Substitutions in a nanobody modelled against a sigma-70 region 2 protein

The starting design is a 116-residue nanobody (VHH) that sits against a helical surface of its target. That target is an RNA polymerase sigma-70 region 2 domain-containing protein from unclassified Gemmatimonadota, and the sequence shown may be just one domain of it.

Target sequence: MIERLVQHDSTALVELERRHRGSLYAQAYGILMDSNLAERVVRDVFAQLWYAAARFVGSSTPLRSLRAMATELARAELALRDVRMPRR

Starting design: EVQLVESGGGLVQAGGSLRLSCAASGSLLGVLEMGWYRQAPGKQRVVVASILSSGRTGYSNSVKGRFTISRDNAKNTVYLQMNSLKPEDTAVYYCWLRKFGGAEYWGQGTQVTVSS

Co-folded model of the target and the binder:
């Protein structure tokens, strides 16, 4: 699957998204408690996977890597929301 | 390995404007966040503004409404537009980049001096 993404096979991305989107959303939502931010996190995780697939070659559990990225993004979003920036 | 090169610093009168640039090069896959920190003489380095890989931006309260961070992904460059500058903004401004997985990179810094 990851090898197909390195070759820019977009059907591999769609399949991974369908398989994992729900659990990544639940994880992001558990940190953010905000549906719009959780959706943004999930969208960015798959964008990162698409543009940086080579980073994941040789990963035995791609879901674990995707979950780690979702956690890091969600925590970064939370830090932005709580400390630095009121929205316009 | 990532290299960050700042430019655009200098001397400016209070009320004036400057635009800082930070060009990133090297291994640029998996960038989580880029931004600007500043360090005034005798003080700790503190965050000024950041931009996430999602495009969301954040600002410290002291610069909100005056500074704008932006990113040109095609050039791997982040900008800080600094308007309505005050003497309190005098500092060395550092570009900063964080990757997924925790790796951090810093530029060498560019001096900004705001005269009253």

Residues are numbered sequentially along each chain, without an antibody numbering scheme. All structures and binding effects described here are computed, and none is measured.

In the nanobody's first binding loop, CDR1, Leu29 rests against target Ala52 and Arg55, and Leu32 against target Leu73. In CDR2, Leu52 covers target Ala76, Glu77 and Leu80, while Ser53, Ser54 and Arg56 meet a charged patch formed by target Arg40, Asp44 and Glu77. In CDR3, Phe100 lies among target Gln48, Met69, Glu72 and Leu73, and the Gly101 backbone hydrogen-bonds to target Glu72. Each design below makes one nanobody substitution in the working design, meaning the best one so far.

1. What happens when Gly58 in CDR2 is changed to Asp? Prediction: The design ranks far lower than the start, which remains the working design. Gly58 only grazes target Leu80 and Met85, and with Asp there the complex cannot be modelled with confidence. There are no new contacts to interpret, though the position may lack room for a charged side chain or depend on glycine's backbone flexibility.

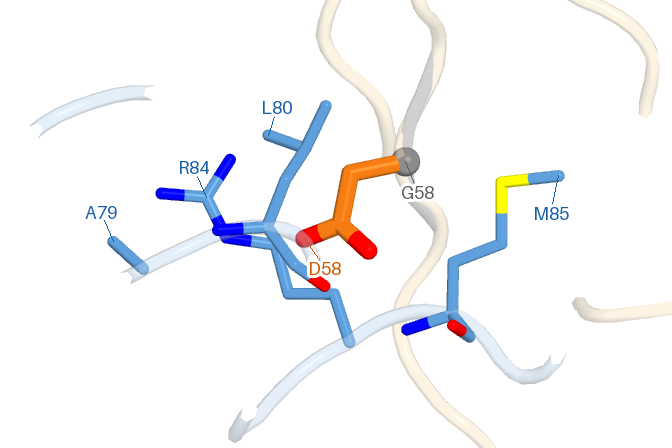
Gly58 to Asp, laid onto the earlier pose, with the old residue in gray, the new one in orange and target Ala79, Leu80, Arg84 and Met85 in blue. Only one of the repeated predictions is pictured each time, with dashes for its possible hydrogen bonds; only those that persist from model to model count as bonds in the text.

2. How does Tyr59 to Leu in CDR2 fare? Prediction: Predicted binding is essentially unchanged, and Tyr stays. The aromatic residue makes only glancing contact with target Met85, and Leu finds no lasting partner, so there seems to be little to lose.

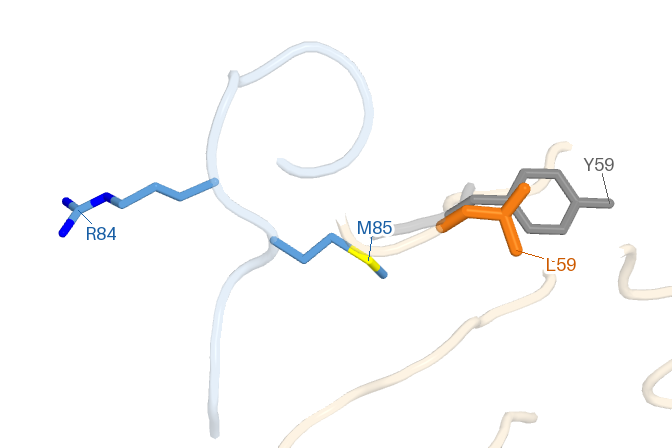
Tyr59 to Leu, shown with target Arg84 and Met85.

3. What does Ser54 to Thr do in CDR2? Prediction: The predicted effect is positive, and Thr54 enters the working design. Ser lies against target Arg40 and Asp44, with a backbone hydrogen bond to Asp44 and another hydrogen bond to target Glu77. Thr gives up the Arg40 contact and the backbone bond, but keeps the rest and reaches target Leu73. Its extra methyl group plausibly adds nonpolar packing while the hydroxyl still serves the polar patch.

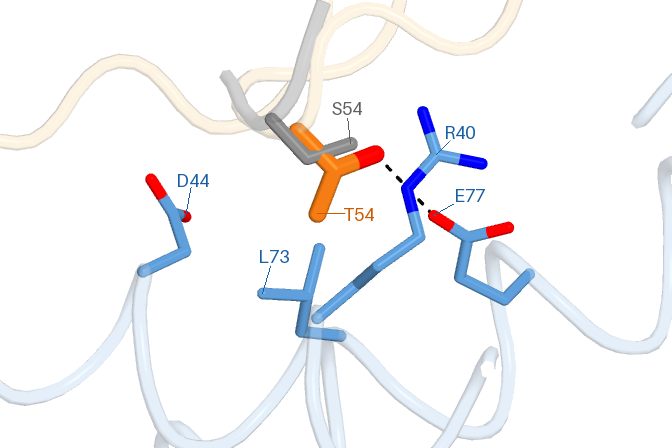
Ser54 to Thr among target Arg40, Asp44, Leu73 and Glu77.

4. What follows from Arg56 to Ser in the same loop? Prediction: This design is expected to be a stronger binder, and Ser56 is carried forward. Arg lies along target Leu37, Arg40 and Glu77 and forms a salt bridge with Glu77, but it also brings its positive charge close to that of Arg40. Ser hydrogen-bonds to both charged residues, and nanobody Leu32 gains contact with target Glu72. Relief from repulsion probably helps outweigh the lost salt bridge, since a neutral hydroxyl can both donate and accept hydrogen bonds.

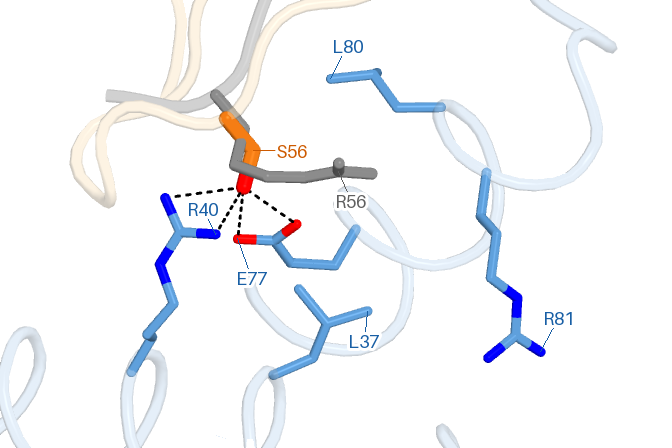
Arg56 to Ser beside target Leu37, Arg40, Glu77, Leu80 and Arg81.

5. With Ser56 in place, what is the effect of returning Thr54 to Ser? Prediction: The design ranks about level with the working design, which keeps Thr54. Both residues touch target Asp44 and Leu73 and hydrogen-bond to target Glu77, with Ser trading packing against Glu77 for target Arg40. Elsewhere, nanobody Leu52 reaches target Leu73, and nanobody Glu33 loses a salt bridge to target Arg87. Because Ser now also meets Leu73, the earlier advantage of Thr seems to depend on its neighbours.

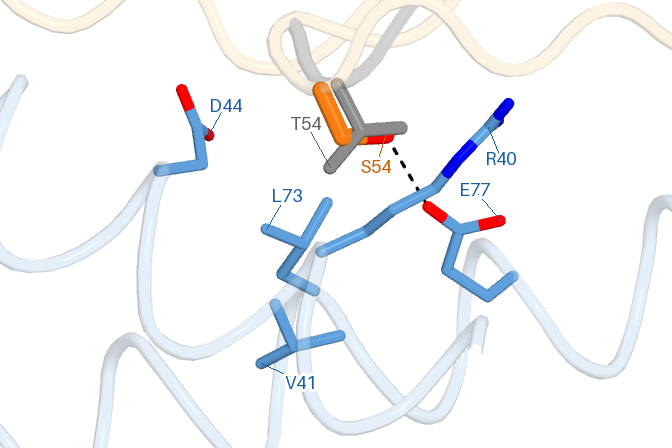
Thr54 to Ser, with target Arg40, Val41, Asp44, Leu73 and Glu77.

6. How does the acidic substitution Tyr59 to Glu compare? Prediction: The predicted effect is neutral, so it is not adopted. A faint contact with target Met85 gives way to faint ones with target Val83 and Arg84. Nanobody Thr57 gains a backbone hydrogen bond to target Arg84, and nanobody Asn61 meets target Pro86. Meanwhile target Arg87 loses both its salt bridge with nanobody Glu33 and its like-charge approach to nanobody Arg98. These peripheral changes may cancel or simply matter little.

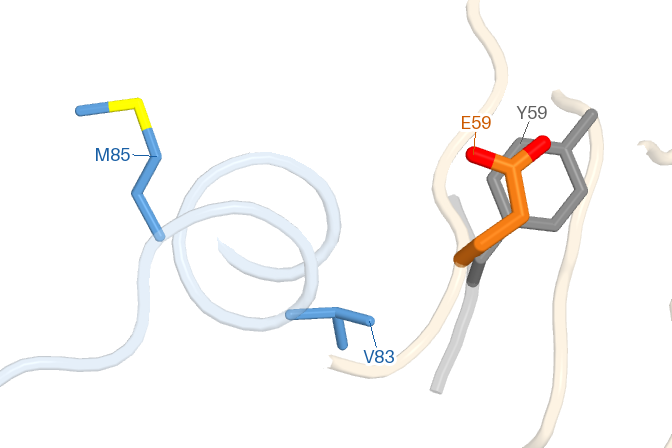
Tyr59 to Glu near target Val83 and Met85.

7. What happens with Gly30 to Leu in CDR1? Prediction: Predicted binding is stronger, and Leu30 joins Thr54 and Ser56 in the working design. Gly only skims target Gln48 and Arg55, whereas Leu settles against target Ala52. Nanobody Ser27 also gains a hydrogen bond to target Arg55, and nanobody Leu29 meets target Tyr51. Nanobody Lys99 comes near the like charge of target Arg55, while nanobody Glu33 and Arg98 part from target Arg87. The likely benefit is more nonpolar contact between CDR1 and the helix.

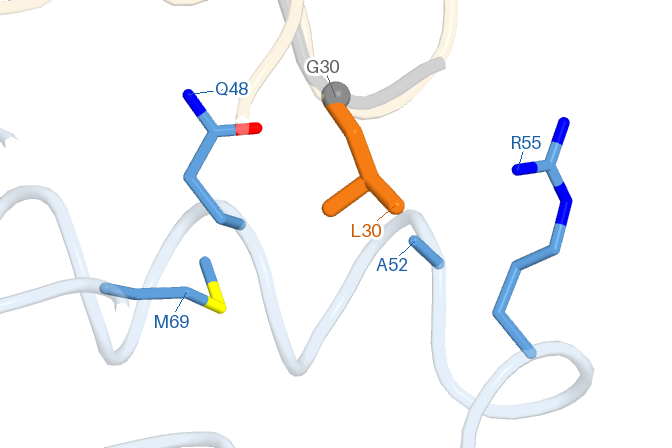
Gly30 to Leu, shown with target Gln48, Ala52, Arg55 and Met69.

8. Does Thr57 to Ile in CDR2 alter the picture? Prediction: The design performs about the same in silico, and Thr57 stays. Either side chain just brushes target Leu80, so the more hydrophobic one appears to find little to cover. Nanobody Thr54 gains a backbone hydrogen bond to target Arg40, while nanobody Leu29 loses contact with target Tyr51.

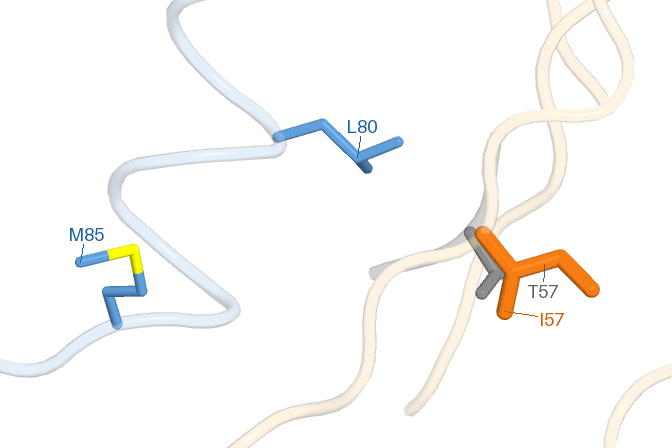
Thr57 to Ile alongside target Leu80 and Met85.

9. What does Gly102 to Glu do in CDR3? Prediction: There is no appreciable change in predicted binding, and Gly is retained. Both residues make only marginal contact with target Glu72. Two acidic groups could repel, but these presumably stay far enough apart, or exposed enough to water, to avoid a cost.

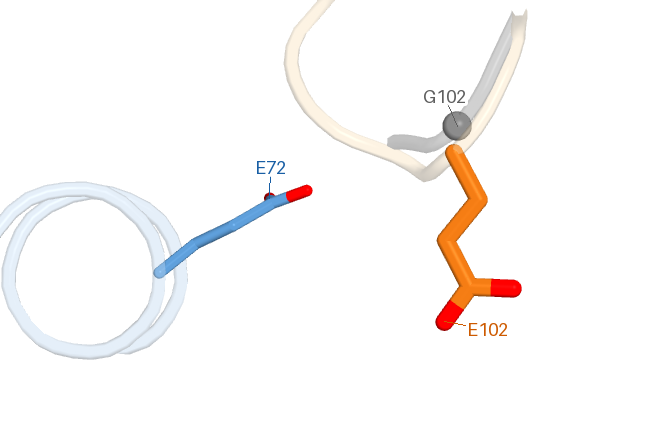
Gly102 to Glu, shown with target Glu72.

10. How does Ser56 to Glu fare in CDR2? Prediction: This design is expected to be a much weaker binder, so Ser56 stays. Glu forms a salt bridge with target Arg40 in place of serine's hydrogen bonds to target Arg40 and Glu77. The nanobody shifts on the target, and its Leu29 leaves target Tyr51. Together with the Arg56 result, this suggests that either charge at this position attracts one member of the target pair and repels the other.

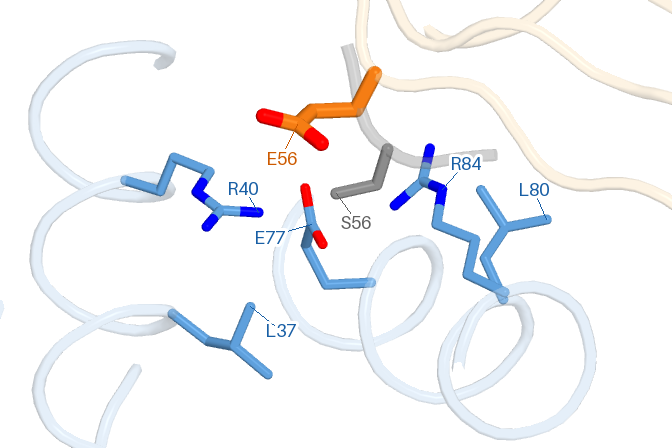
Ser56 to Glu among target Leu37, Arg40, Glu77, Leu80 and Arg84.

11. What comes of Thr57 to Leu? Prediction: The ranking hardly moves, and the working design stands. Like Thr, Leu is only at the fringe of target Leu80, so a differently branched side chain seems to add nothing. As with Ile, nanobody Thr54 picks up a backbone hydrogen bond to target Arg40, and nanobody Leu29 parts from target Tyr51.

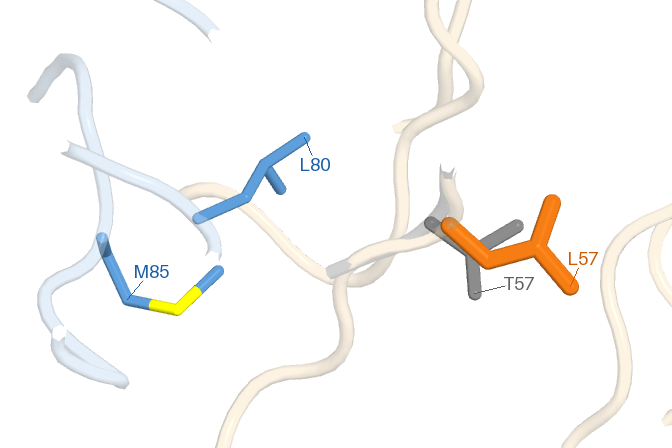
Thr57 to Leu near target Leu80 and Met85.

12. What is the effect of Gly58 to Asn? Prediction: The design underperforms in silico, and Gly58 is kept. Gly lightly touches target Leu80 and Arg84. Asn makes fuller contact with Leu80, yet over in CDR1, Ser27 loses its hydrogen bond to target Arg55. Since neutral Asn and charged Asp both rank lower, charge is unlikely to be the whole explanation, and a side chain here may disturb the loop or its seating.

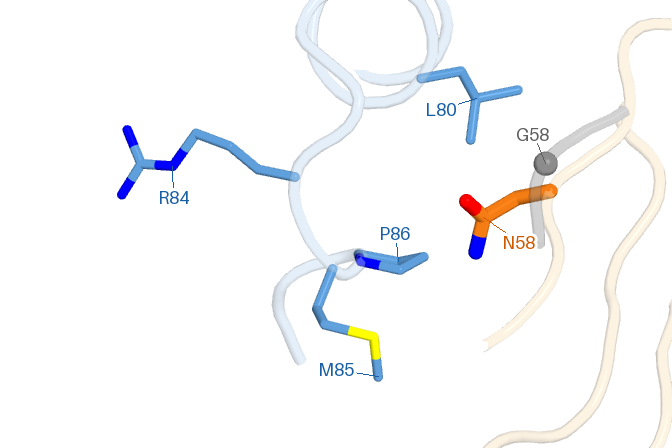
Gly58 to Asn, with target Leu80, Arg84, Met85 and Pro86.

13. How does Ser53 to Asn in CDR2 compare? Prediction: Predicted binding is weaker, so Ser53 remains. Asn preserves serine's hydrogen bond to target Asp44 and adds packing against that residue. The contacts do not explain the drop, although the larger amide may fit the space less comfortably than a hydroxyl.

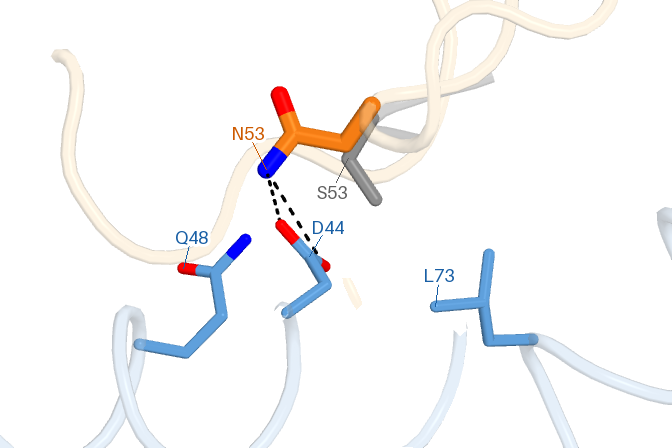
Ser53 to Asn beside target Asp44, Gln48 and Leu73.

14. What about the nonpolar substitution Ser53 to Ile? Prediction: The predicted effect is negative, and the working design is unchanged. Ile lies against target Asp44, Gln48 and Leu73, but its side chain cannot replace serine's hydrogen bond to Asp44. A backbone hydrogen bond to target Gln48 passes from nanobody Val31 to Leu30, and nanobody Thr54 meets target Arg40. Covering a carboxylate without offering it a polar partner probably costs more than the added packing returns.

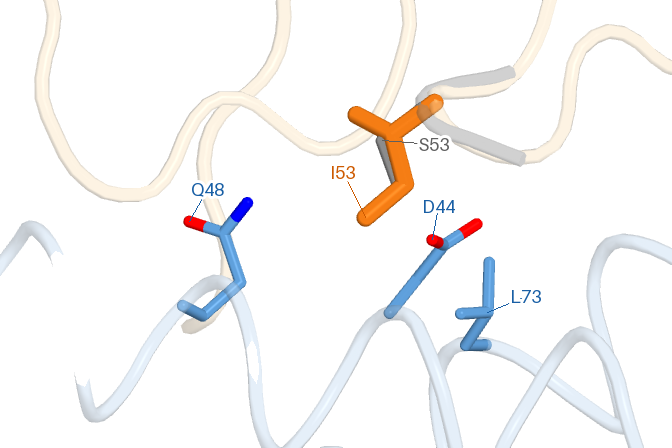
Ser53 to Ile, shown with target Asp44, Gln48 and Leu73.

15. What does Val31 to Leu do in CDR1? Prediction: The design is expected to bind about equally well, and Val31 stays. Both residues hydrogen-bond to target Gln48 through the backbone, which may be why the side-chain swap matters so little. Nanobody Thr54 gains a backbone hydrogen bond to target Arg40 without evident benefit.

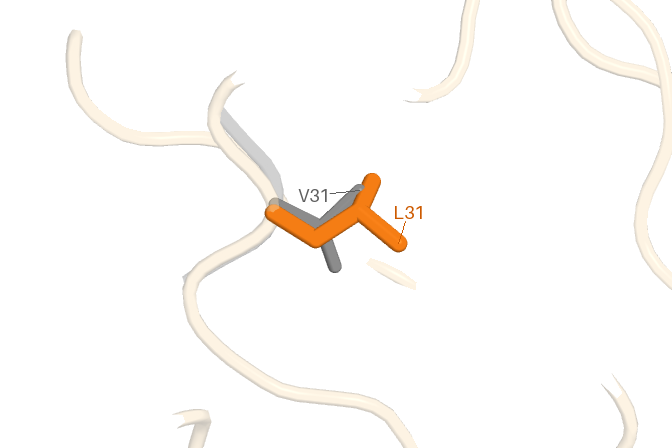
Val31 to Leu, with no target residue near enough to be drawn.

16. How does Thr57 to Met fare? Prediction: It ranks alongside the working design and is not taken up. Met is longer and more flexible than Thr, yet it too only grazes target Leu80. As with Ile and Leu, the side chain seems poorly placed to engage the target.

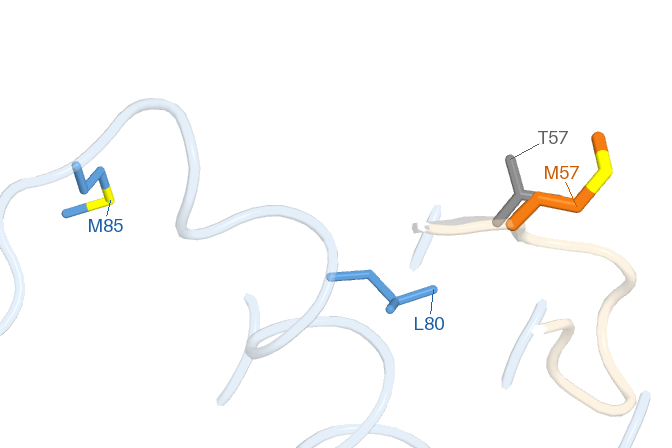
Thr57 to Met, with target Leu80 and Met85.

17. What follows from Tyr59 to Ser? Prediction: Predicted binding holds about steady, and Tyr59 is retained. Tyr has a slight contact with target Arg84, while Ser has no consistent contact with the target. Nanobody Trp96 newly meets target Arg88. The aromatic ring at position 59 appears to contribute little to the interface.

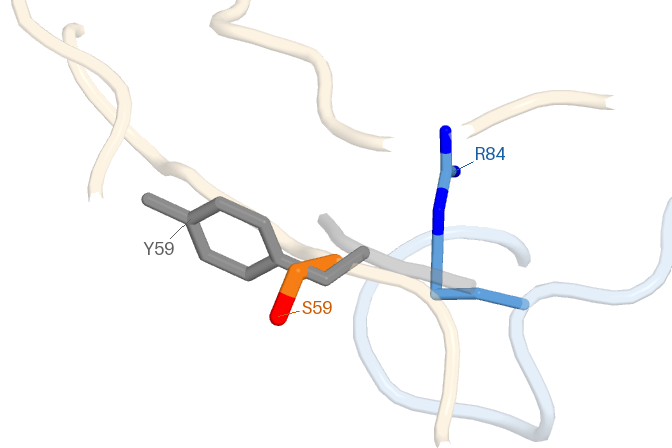
Tyr59 to Ser near target Arg84.

18. What is the effect of Ser53 to Asp? Prediction: The design underperforms by a wide margin in silico, and Ser53 stays. Asp hydrogen-bonds to target Gln48 instead of target Asp44. Nanobody Thr54 also loses contact with Asp44, nanobody Val31 loses its backbone bond to Gln48, and nanobody Leu32 moves from target Glu72 to Ala76. New contacts from nanobody Leu29 and Leu30 to target Arg55 and Phe56, respectively, do not compensate. Repulsion between the new carboxylate and target Asp44 is a likely cause.

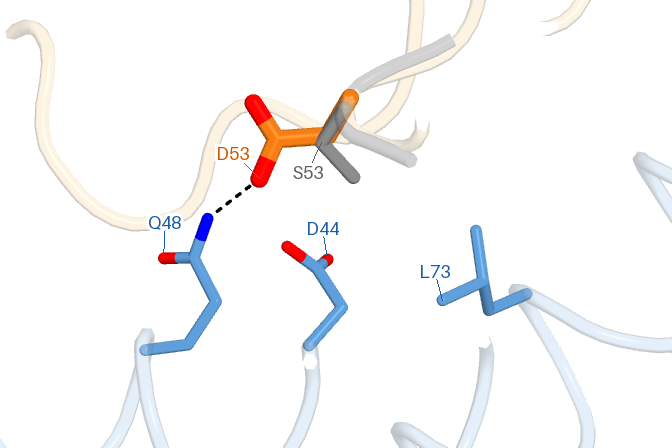
Ser53 to Asp among target Asp44, Gln48 and Leu73.

19. How does Tyr59 to Phe compare? Prediction: The predicted effect is negligible, and Tyr is kept. Removing the hydroxyl turns a faint contact with target Arg84 into no stable contact. Nanobody Ser27 and Leu29 also lose their respective links to target Arg55 and Tyr51, which suggests that neither link is decisive.

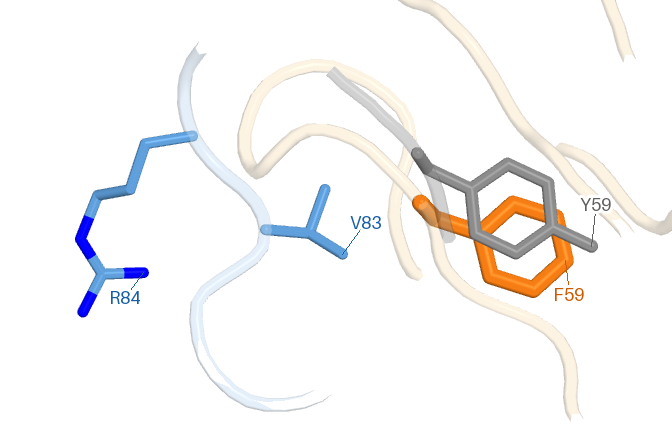
Tyr59 to Phe, shown with target Val83 and Arg84.

The best overall is design 7, which carries Ser54 to Thr, Arg56 to Ser and Gly30 to Leu. It ranks far higher than the starting design, and its interface is modelled with confidence.

Final design: EVQLVESGGGLVQAGGSLRLSCAASGSLLLVLEMGWYRQAPGKQRVVVASILSTGSTGYSNSVKGRFTISRDNAKNTVYLQMNSLKPEDTAVYYCWLRKFGGAEYWGQGTQVTVSS

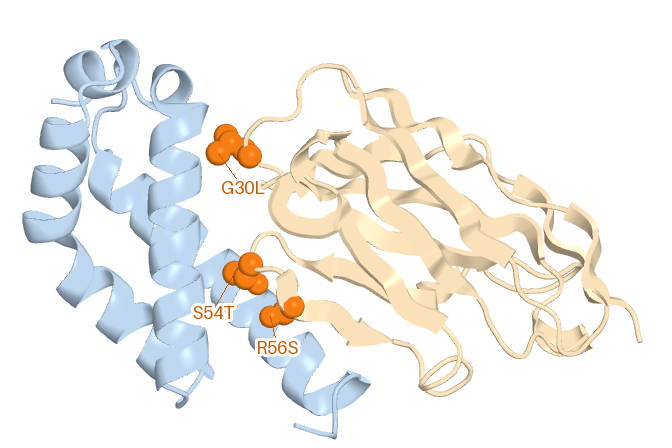
The whole final complex, with the target in pale blue, the nanobody in pale orange and the side chains that differ from the start as orange spheres.

Against this target, the predictions favor nonpolar packing along the helices combined with small, neutral hydrogen-bonding residues at the charged patch. Nanobody Leu29 and Leu30 cover the area around target Tyr51 and Ala52, with Leu preferred to Gly at position 30. Nanobody Leu32, Leu52 and Phe100 cover the stretch from target Met69 to Leu80, and target Glu72 receives a salt bridge from nanobody Arg98 and a backbone hydrogen bond from nanobody Gly101. Of these positions only 30 is varied, so the importance of the others is inferred from their contacts.

Facing target Arg40, Asp44 and Glu77, the predictions favor hydroxyl side chains on the nanobody: Ser at 53, Ser at 56 and Thr at 54, where Ser does about as well once Ser56 is present. Gly is preferred at 58, while nanobody positions 31, 57, 59 and 102 accept the substitutions tried without a predicted gain. The choices to avoid are Asn, Ile and especially Asp at 53, Arg and especially Glu at 56, and Asn and especially Asp at 58. Where opposite target charges sit side by side, the predictions favor a small polar residue that can bond to both over a salt bridge to just one.